The target was a LuxR-family bacterial regulatory protein from Enterobacterales, or possibly one domain of it.

Target sequence: MKPFYINNLPAYYRLFPKLSKREIEILSMSCAGLDRNEIAIELNISVHTVNNHFNNAVTKYELKSLCKLKALFYFVINESRANSADGLSE

The binder was a nanobody (VHH) with this starting sequence: QLQLVESGGGLVQAGGSLRLSCTASGSTEIMGWFRQGPGKEREFVAYIIVKTGLRYYADSVKGRFTISRDNAKNTLYLQMNSLKSEDTAVYYCAAIDDSESSEAVWGKGTRVTVSS

Modelled complex:
């Protein structure tokens, strides 16, 4: 499995203006299938910090759950050809 | 299960306006419009978060298109103004429902043709 990274960060900011860079990163990794521990290792931060980023992002969008925020992120990014999975999109 | 039915597509002259509708058969949390032009990949147009009314647009349509929703009718709208030939596409309604499943549901699409 190759490392995950974001190719077109400015496009993500235009689609999700309330999200920070870190929030975009963790959502992209989560949508690519990384769990919270894997995300924490990749970003060299604690799992608590990953959880805080997810919670902040969910609150900003007032969605029912992280699962719904991930669905929105995948839905918009994948279908807008922003390629959040960085060469893993189909 | 959730069903989406689009309507309102047609032939329109450049500079004209058209309003698309999409009626959902059940509760939704997120709704949006996507389009696929001739020989192109499907692209995002706009989405709305049903609970809050937060709306976002692709740069190519910002200022010309308006997404809205009538909660009582469970109907999503796309008002398209100042239409250009590049807006020619099949427009799809899509939604993420209230269920624990987060899979998107797609309508069958409505065709919009913008002539010069």
């Amino acid at each position: 499995m190759k490392p995950f990274y974001i190719n077109n960060l400015p496009a993500y900011y235009r689609l999700f203006p309330k999200l920070s860079k870190r929030e975009i990163e963790i959502l992209s990794m989560s949508c690519a299938g990384l769990d919270r521990n894997e995300i924490a290792i990749e970003l060299n931060i604690s799992v608590h910090t990953v959880n805080n980023h997810f919670n902040n992002a969910v609150t900003k969008y007032e969605l029912k759950s992280l699962c719904k925020l991930k669905a929105l992120f995948y839905f918009v990014i994948n279908e807008s050809r922003a390629n959040s999975a960085d060469g893993l999109s189909e | 299960q959730l069903q989406l039915v689009e309507s309102g597509g047609g032939l329109v002259q450049a500079g004209g306006s058209l309003r698309l509708s999409c009626t959902a058969s059940g509760s939704t949390e997120i709704m949006g419009w996507f389009r696929q032009g001739p020989g192109k990949e499907r692209e995002f147009v706009a989405y709305i978060i049903v609970k809050t009314g937060l709306r976002y647009y692709a740069d190519s349509v910002k200022g010309r298109f308006t997404i809205s929703r009538d909660n009582a009718k469970n109907t999503l709208y796309l008002q398209m103004n100042s239409l250009k030939s590049e807006d020619t596409a099949v427009y799809y309604c899509a939604a993420i429902d209230d269920s624990e499943s987060s899979e998107a549901v797609w309508g069958k699409g409505t065709r919009v043709t913008v002539s010069s």

Residues are numbered sequentially along each chain, not by an antibody scheme. Every structure and binding outcome described here was computed, and none was measured.

The site was largely helical. Its hydrophobic residues included Leu15, Tyr61, Leu63, Ala71, Leu72, Phe75 and Val76, and its charged ones included Arg14, Lys18, Glu62, Lys64, Lys68, Glu79 and Arg81. Each variant was made from, and compared with, the best design so far, called the baseline.

The first variant, A94F, enlarged a binder alanine that rested against the target's Phe75. Its predicted effect on binding was about neutral, so it was not kept. The binder shifted, and Phe94 met target Leu72 instead. Contacts were both gained and lost elsewhere, and these may have cancelled out.

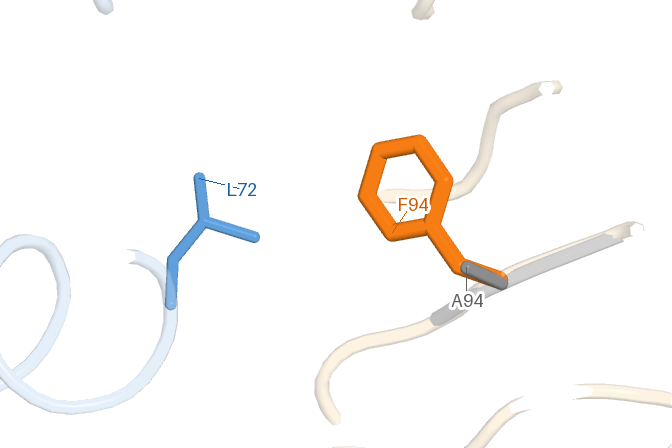
A94F near target Leu72, with the old binder laid onto the new pose, the old side chain gray, the new one orange and the target residue blue. These views use one predicted model apiece and draw its polar contacts as dashes; only those that persist from model to model count as bonds in the text.

S102Y replaced a serine that only grazed the target's Cys67, Lys68 and Ala71. On this prediction, binding would be little different, and the baseline stayed. Tyr102 lay against target Cys67 and Ala71, but binder Glu29 lost touch with target Leu63, possibly offsetting the added packing.

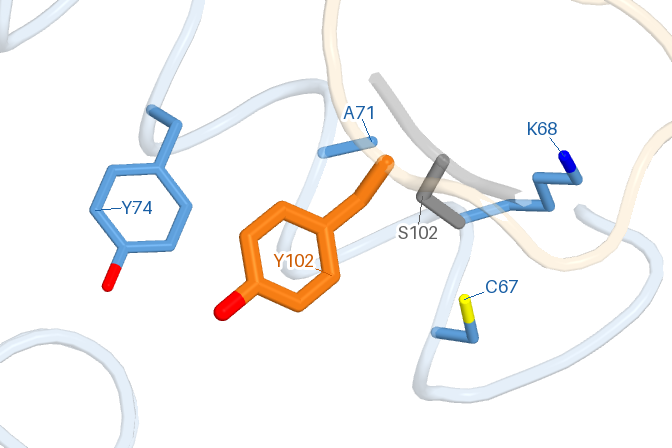
S102Y with target Cys67, Lys68, Ala71 and Tyr74.

A94Y put tyrosine in place of the alanine beside target Phe75. This variant roughly matched the baseline in modelled binding and was set aside. The new ring only brushed target Leu72 and Val76, while binder Ile96 traded target Phe75 for Leu72, so the extra bulk seemed to add little packing.

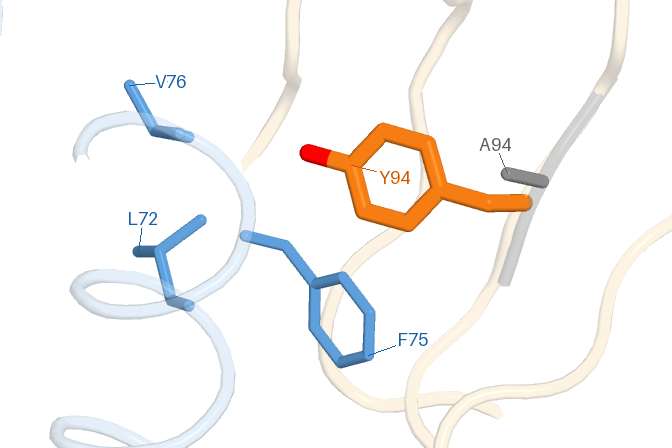
A94Y with target Leu72, Phe75 and Val76.

The next variant combined D97E and S102T. Binder Asp97 had hydrogen-bonded through its backbone to target Lys68, and Ser102 had lightly touched target Cys67, Lys68 and Ala71. The predicted effect was favorable, and the pair entered the baseline. Glu97 kept the backbone bond, and Thr102 settled against target Cys67 and Ala71. Binder Glu29 gained a salt bridge to target Lys68, while binder Ile49 and Lys51 reached target Leu72 and Glu62, respectively. Neither mutation was tried alone, so neither could be given the credit.

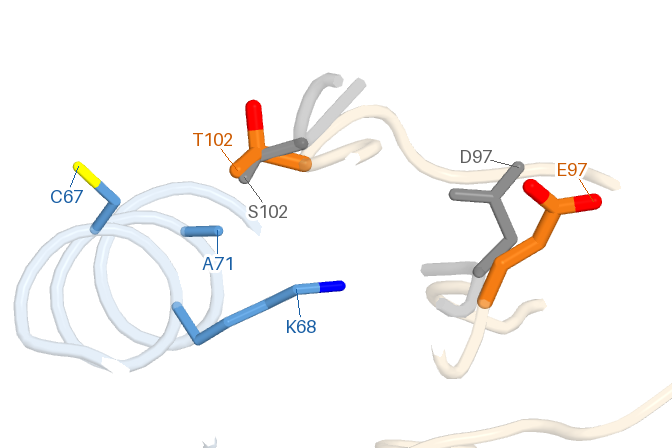
D97E and S102T with target Cys67, Lys68 and Ala71.

G32K gave a long, positive side chain to a binder position where glycine had scarcely reached target Phe75. Binding was predicted to weaken, and the mutation was dropped. No reliable bound arrangement emerged. Lysine may have been too large or too charged for a spot so near the hydrophobic surface.

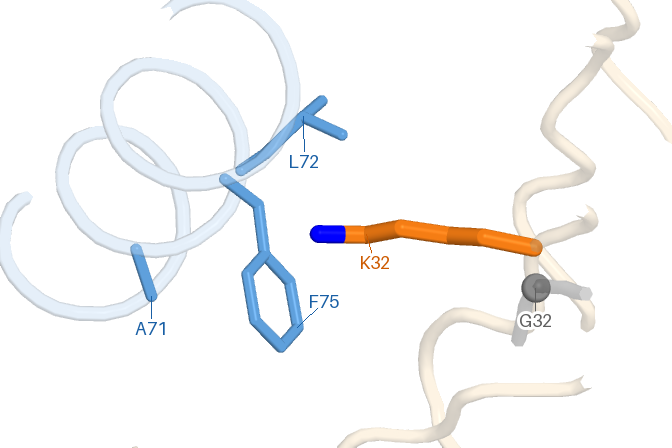
G32K with target Ala71, Leu72 and Phe75.

A94Y was then tried on the current baseline, where the alanine still lay against target Phe75. This time the variant fell below the baseline in predicted binding and could not be docked with confidence. Since the same mutation had been neutral earlier, the changes at binder positions 97 and 102 may have left the interface less able to accommodate it.

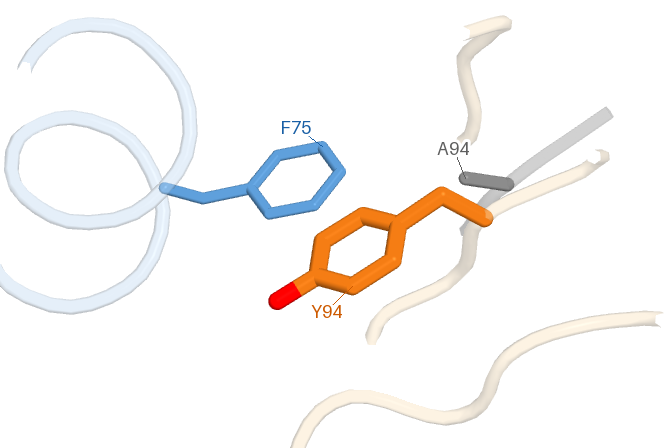
A94Y with target Phe75.

T52W replaced a small, polar threonine that leaned on Glu62 in a target loop. Its computed effect on binding was unfavorable, and threonine stayed. The binder's placement was too uncertain for contacts to explain this, though a bulky indole might fit poorly against that loop.

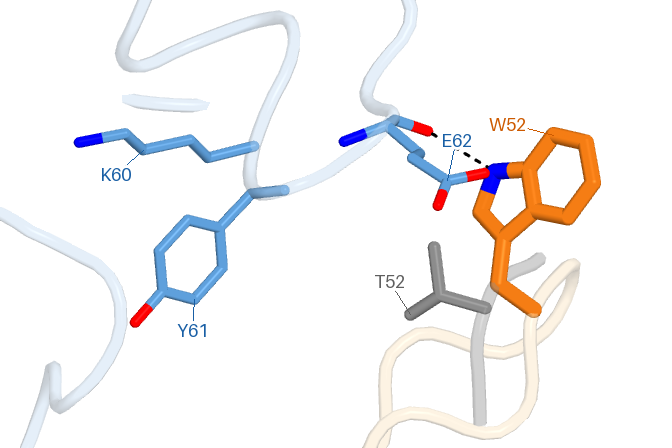
T52W with target Lys60, Tyr61 and Glu62.

S101W changed a serine whose backbone hydrogen-bonded to target Lys68. On this prediction, binding would be weaker, so the baseline held. Trp101 kept that bond but found no new partner, while binder Tyr56 moved from target Arg14 to Tyr61. These contacts did not clearly explain the decline.

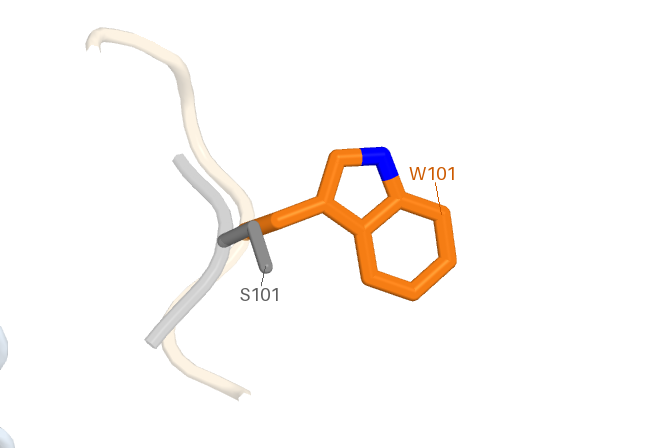
S101W, with no target residue close enough to be drawn.

A104T altered another binder alanine resting on target Phe75. The variant was about level with the baseline in predicted binding and was not adopted. Thr104 still touched Phe75, with modest rearrangements elsewhere, suggesting room for a slightly larger side chain but no reward for it.

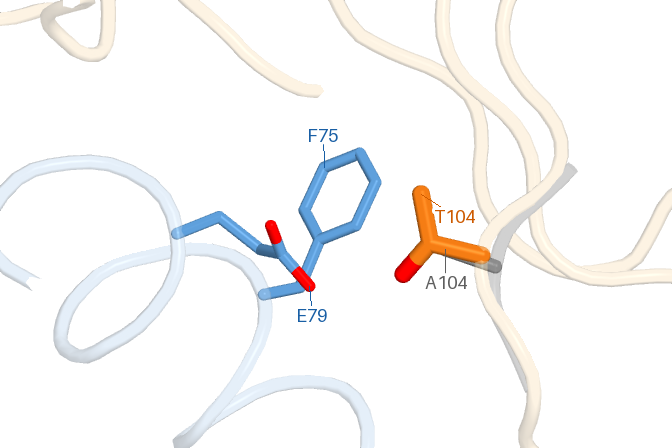
A104T with target Phe75 and Glu79.

A94D placed a carboxylate where alanine had contacted target Phe75. The predicted effect was strongly unfavorable, and the variant, which had no dependable docked position, was discarded. The likely reason was the cost of stripping water from a charged group to bury it against a hydrophobic surface.

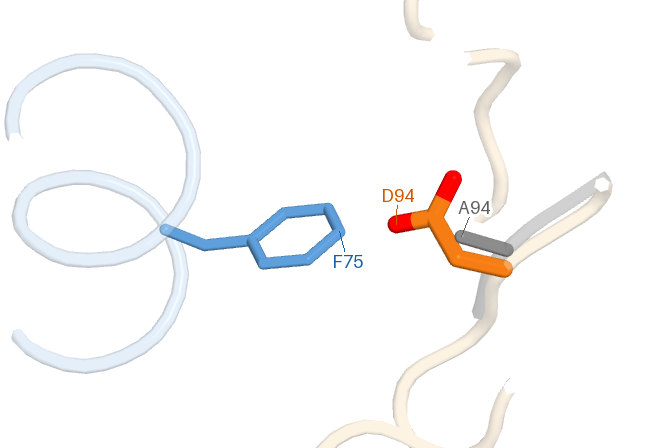
A94D with target Phe75.

Y56D removed a tyrosine that lay against target Arg14 and Leu15 and hydrogen-bonded to the Arg14 backbone. Binding was expected to stay about the same, and the baseline was unchanged. Asp56 only skimmed target Arg14, Leu15 and Pro17. Either the tyrosine had contributed little, or attraction to the nearby arginine made up for its loss.

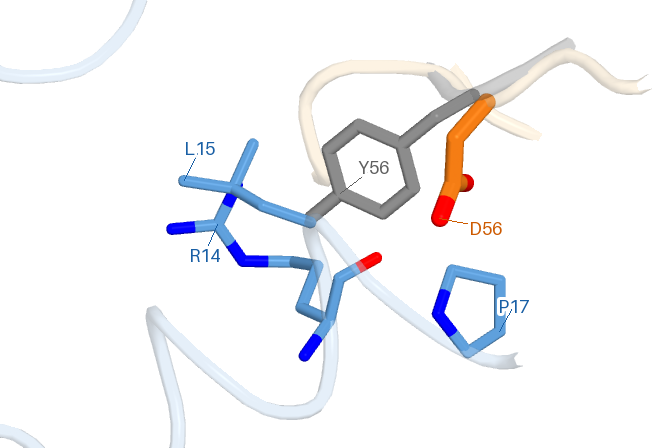
Y56D with target Arg14, Leu15 and Pro17.

L54Y replaced a leucine in contact with target Lys18 and Tyr61. This variant outperformed the baseline in modelled binding and took its place. Tyr54 kept the same partners, although some contacts elsewhere disappeared, including the hydrogen bond from binder Tyr47 to the backbone of target Leu15. The contacts alone did not explain the gain, but a flat ring with a polar tip may suit a lysine and a tyrosine as neighbors.

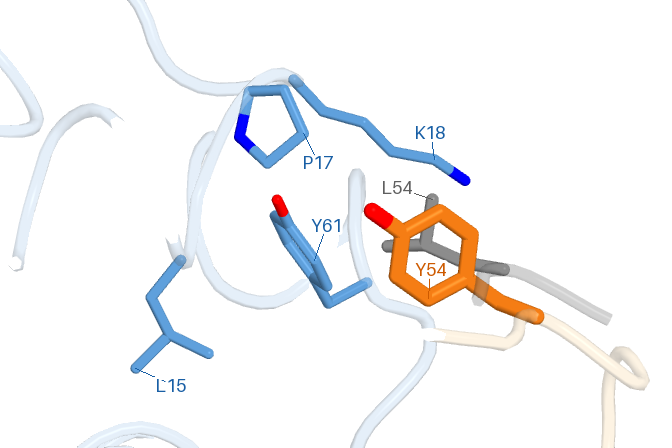
L54Y with target Leu15, Pro17, Lys18 and Tyr61.

Y56V returned to the binder tyrosine that touched target Arg14 and Leu15 and bonded to the Arg14 backbone. Its predicted effect was favorable, and it was carried forward. Val56 nestled against target Leu15 and Pro17, and binder Phe44 also reached Leu15. Binder Tyr47 regained its bond to the Leu15 backbone and added one to target Tyr61. Since aspartate had been neutral here, albeit on an earlier baseline, the benefit probably required a side chain that was nonpolar as well as small.

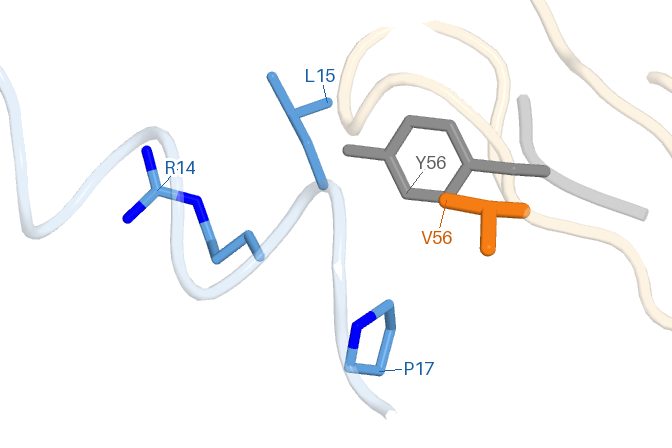
Y56V with target Arg14, Leu15 and Pro17.

A94F was next made on this baseline, again replacing the alanine against target Phe75. On this prediction, binding would be stronger, and the variant became the baseline. Phe94 now stayed on Phe75. Binder Ile96 gained contact with target Lys68 and Leu72, and binder Glu41 formed a salt bridge with target Arg81, although some other packing on target Phe75 and Val76 was lost. The intervening mutations may have allowed a ring-to-ring contact that the starting design had not supported.

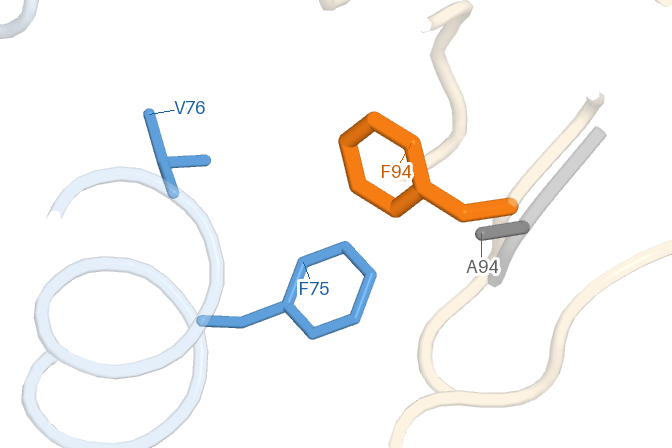
A94F with target Phe75 and Val76.

A104P substituted proline for the binder alanine that still adjoined target Phe75. The variant underperformed the baseline in predicted binding and was dropped. Pro104 kept its contact, but binder Glu41 lost its salt bridge to target Arg81 and met target Ala82 and Asn83 instead. As threonine had been tolerated here, proline's backbone constraint was a likelier cause than its size.

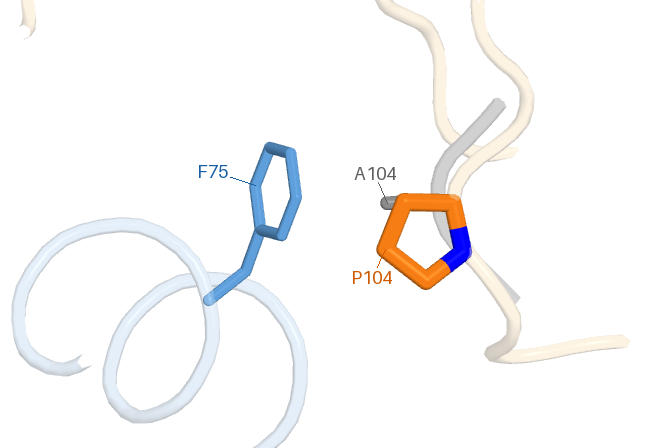
A104P with target Phe75.

E29L removed a glutamate that lay along target Leu63, Lys64 and Lys68, hydrogen-bonding to the Lys64 backbone and forming a salt bridge with Lys68. The computed effect on binding was strongly unfavorable, so glutamate remained. Leu29 still touched both lysines but could make neither polar interaction, and binder Ile49, Ile96 and Thr102 also lost contacts. The carboxylate had probably anchored this part of the interface.

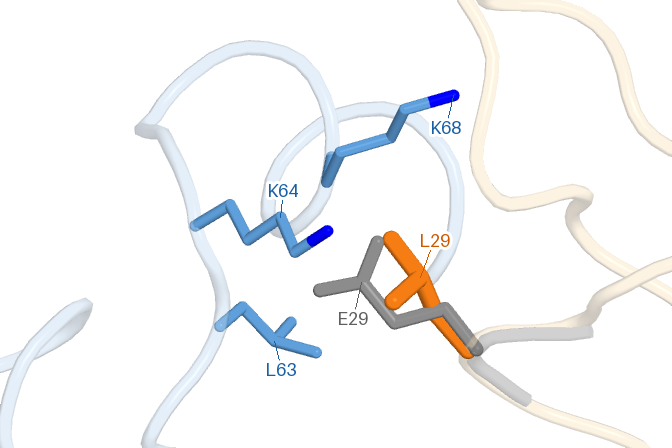
E29L with target Leu63, Lys64 and Lys68.

K51Y replaced a binder lysine that made only glancing contact with target Glu62. Binding was predicted to be essentially unchanged, and the baseline stood. Tyr51 rested on target Lys64, an exchange of partners that apparently brought no net benefit.

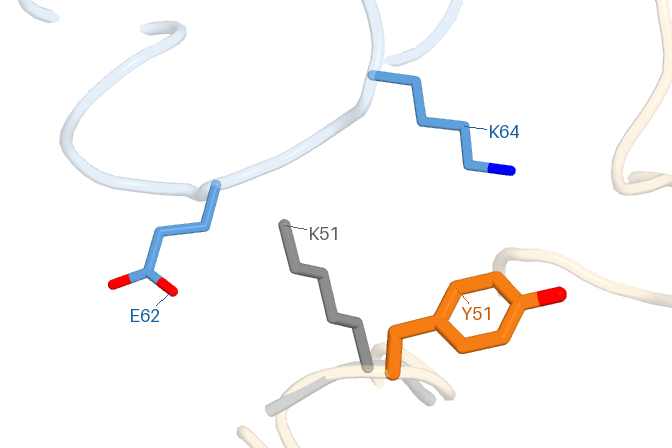
K51Y with target Glu62 and Lys64.

The best design overall carried L54Y, Y56V, A94F, D97E and S102T. It was predicted to bind far better than the starting nanobody, and its interface was modelled with confidence.

Final sequence: QLQLVESGGGLVQAGGSLRLSCTASGSTEIMGWFRQGPGKEREFVAYIIVKTGYRVYADSVKGRFTISRDNAKNTLYLQMNSLKSEDTAVYYCFAIEDSESTEAVWGKGTRVTVSS

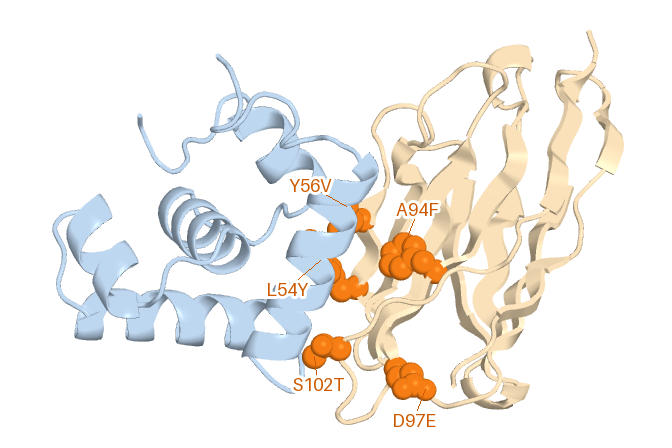
The whole final complex, with the target pale blue, the binder pale orange and the side chains that differ from the start as orange spheres.

Taken together, the predictions favored a binder that covered the target's hydrophobic surface and paired with the charges around it. Binder Phe94, Ala104 and Trp106 gathered on target Phe75, while binder Ile30, Ile49 and Ile96 between them covered target Tyr61, Leu63, Ala71 and Leu72. Phenylalanine at 94 helped only once the other retained mutations were present. The predictions also preferred tyrosine at binder position 54, against target Lys18 and Tyr61, and a compact hydrophobic residue at 56, against target Leu15 and Pro17.

Among the polar contacts, the best supported was binder Glu29 with target Lys64 and Lys68. Binder Glu41, Arg42, Asp59 and Asp98 formed salt bridges with target Arg81, Glu79, Arg14 and Lys64, respectively, though none was tested by mutation. The binder backbone at 97, 99 and 101 also held target Lys68, and Glu97 and Thr102 were favored as a pair. The predictions argued most strongly against losing the carboxylate at binder position 29 or introducing one at 94. They also disfavored lysine at 32, tryptophan at 52 or 101, proline at 104 and, depending on the background, tyrosine at 94.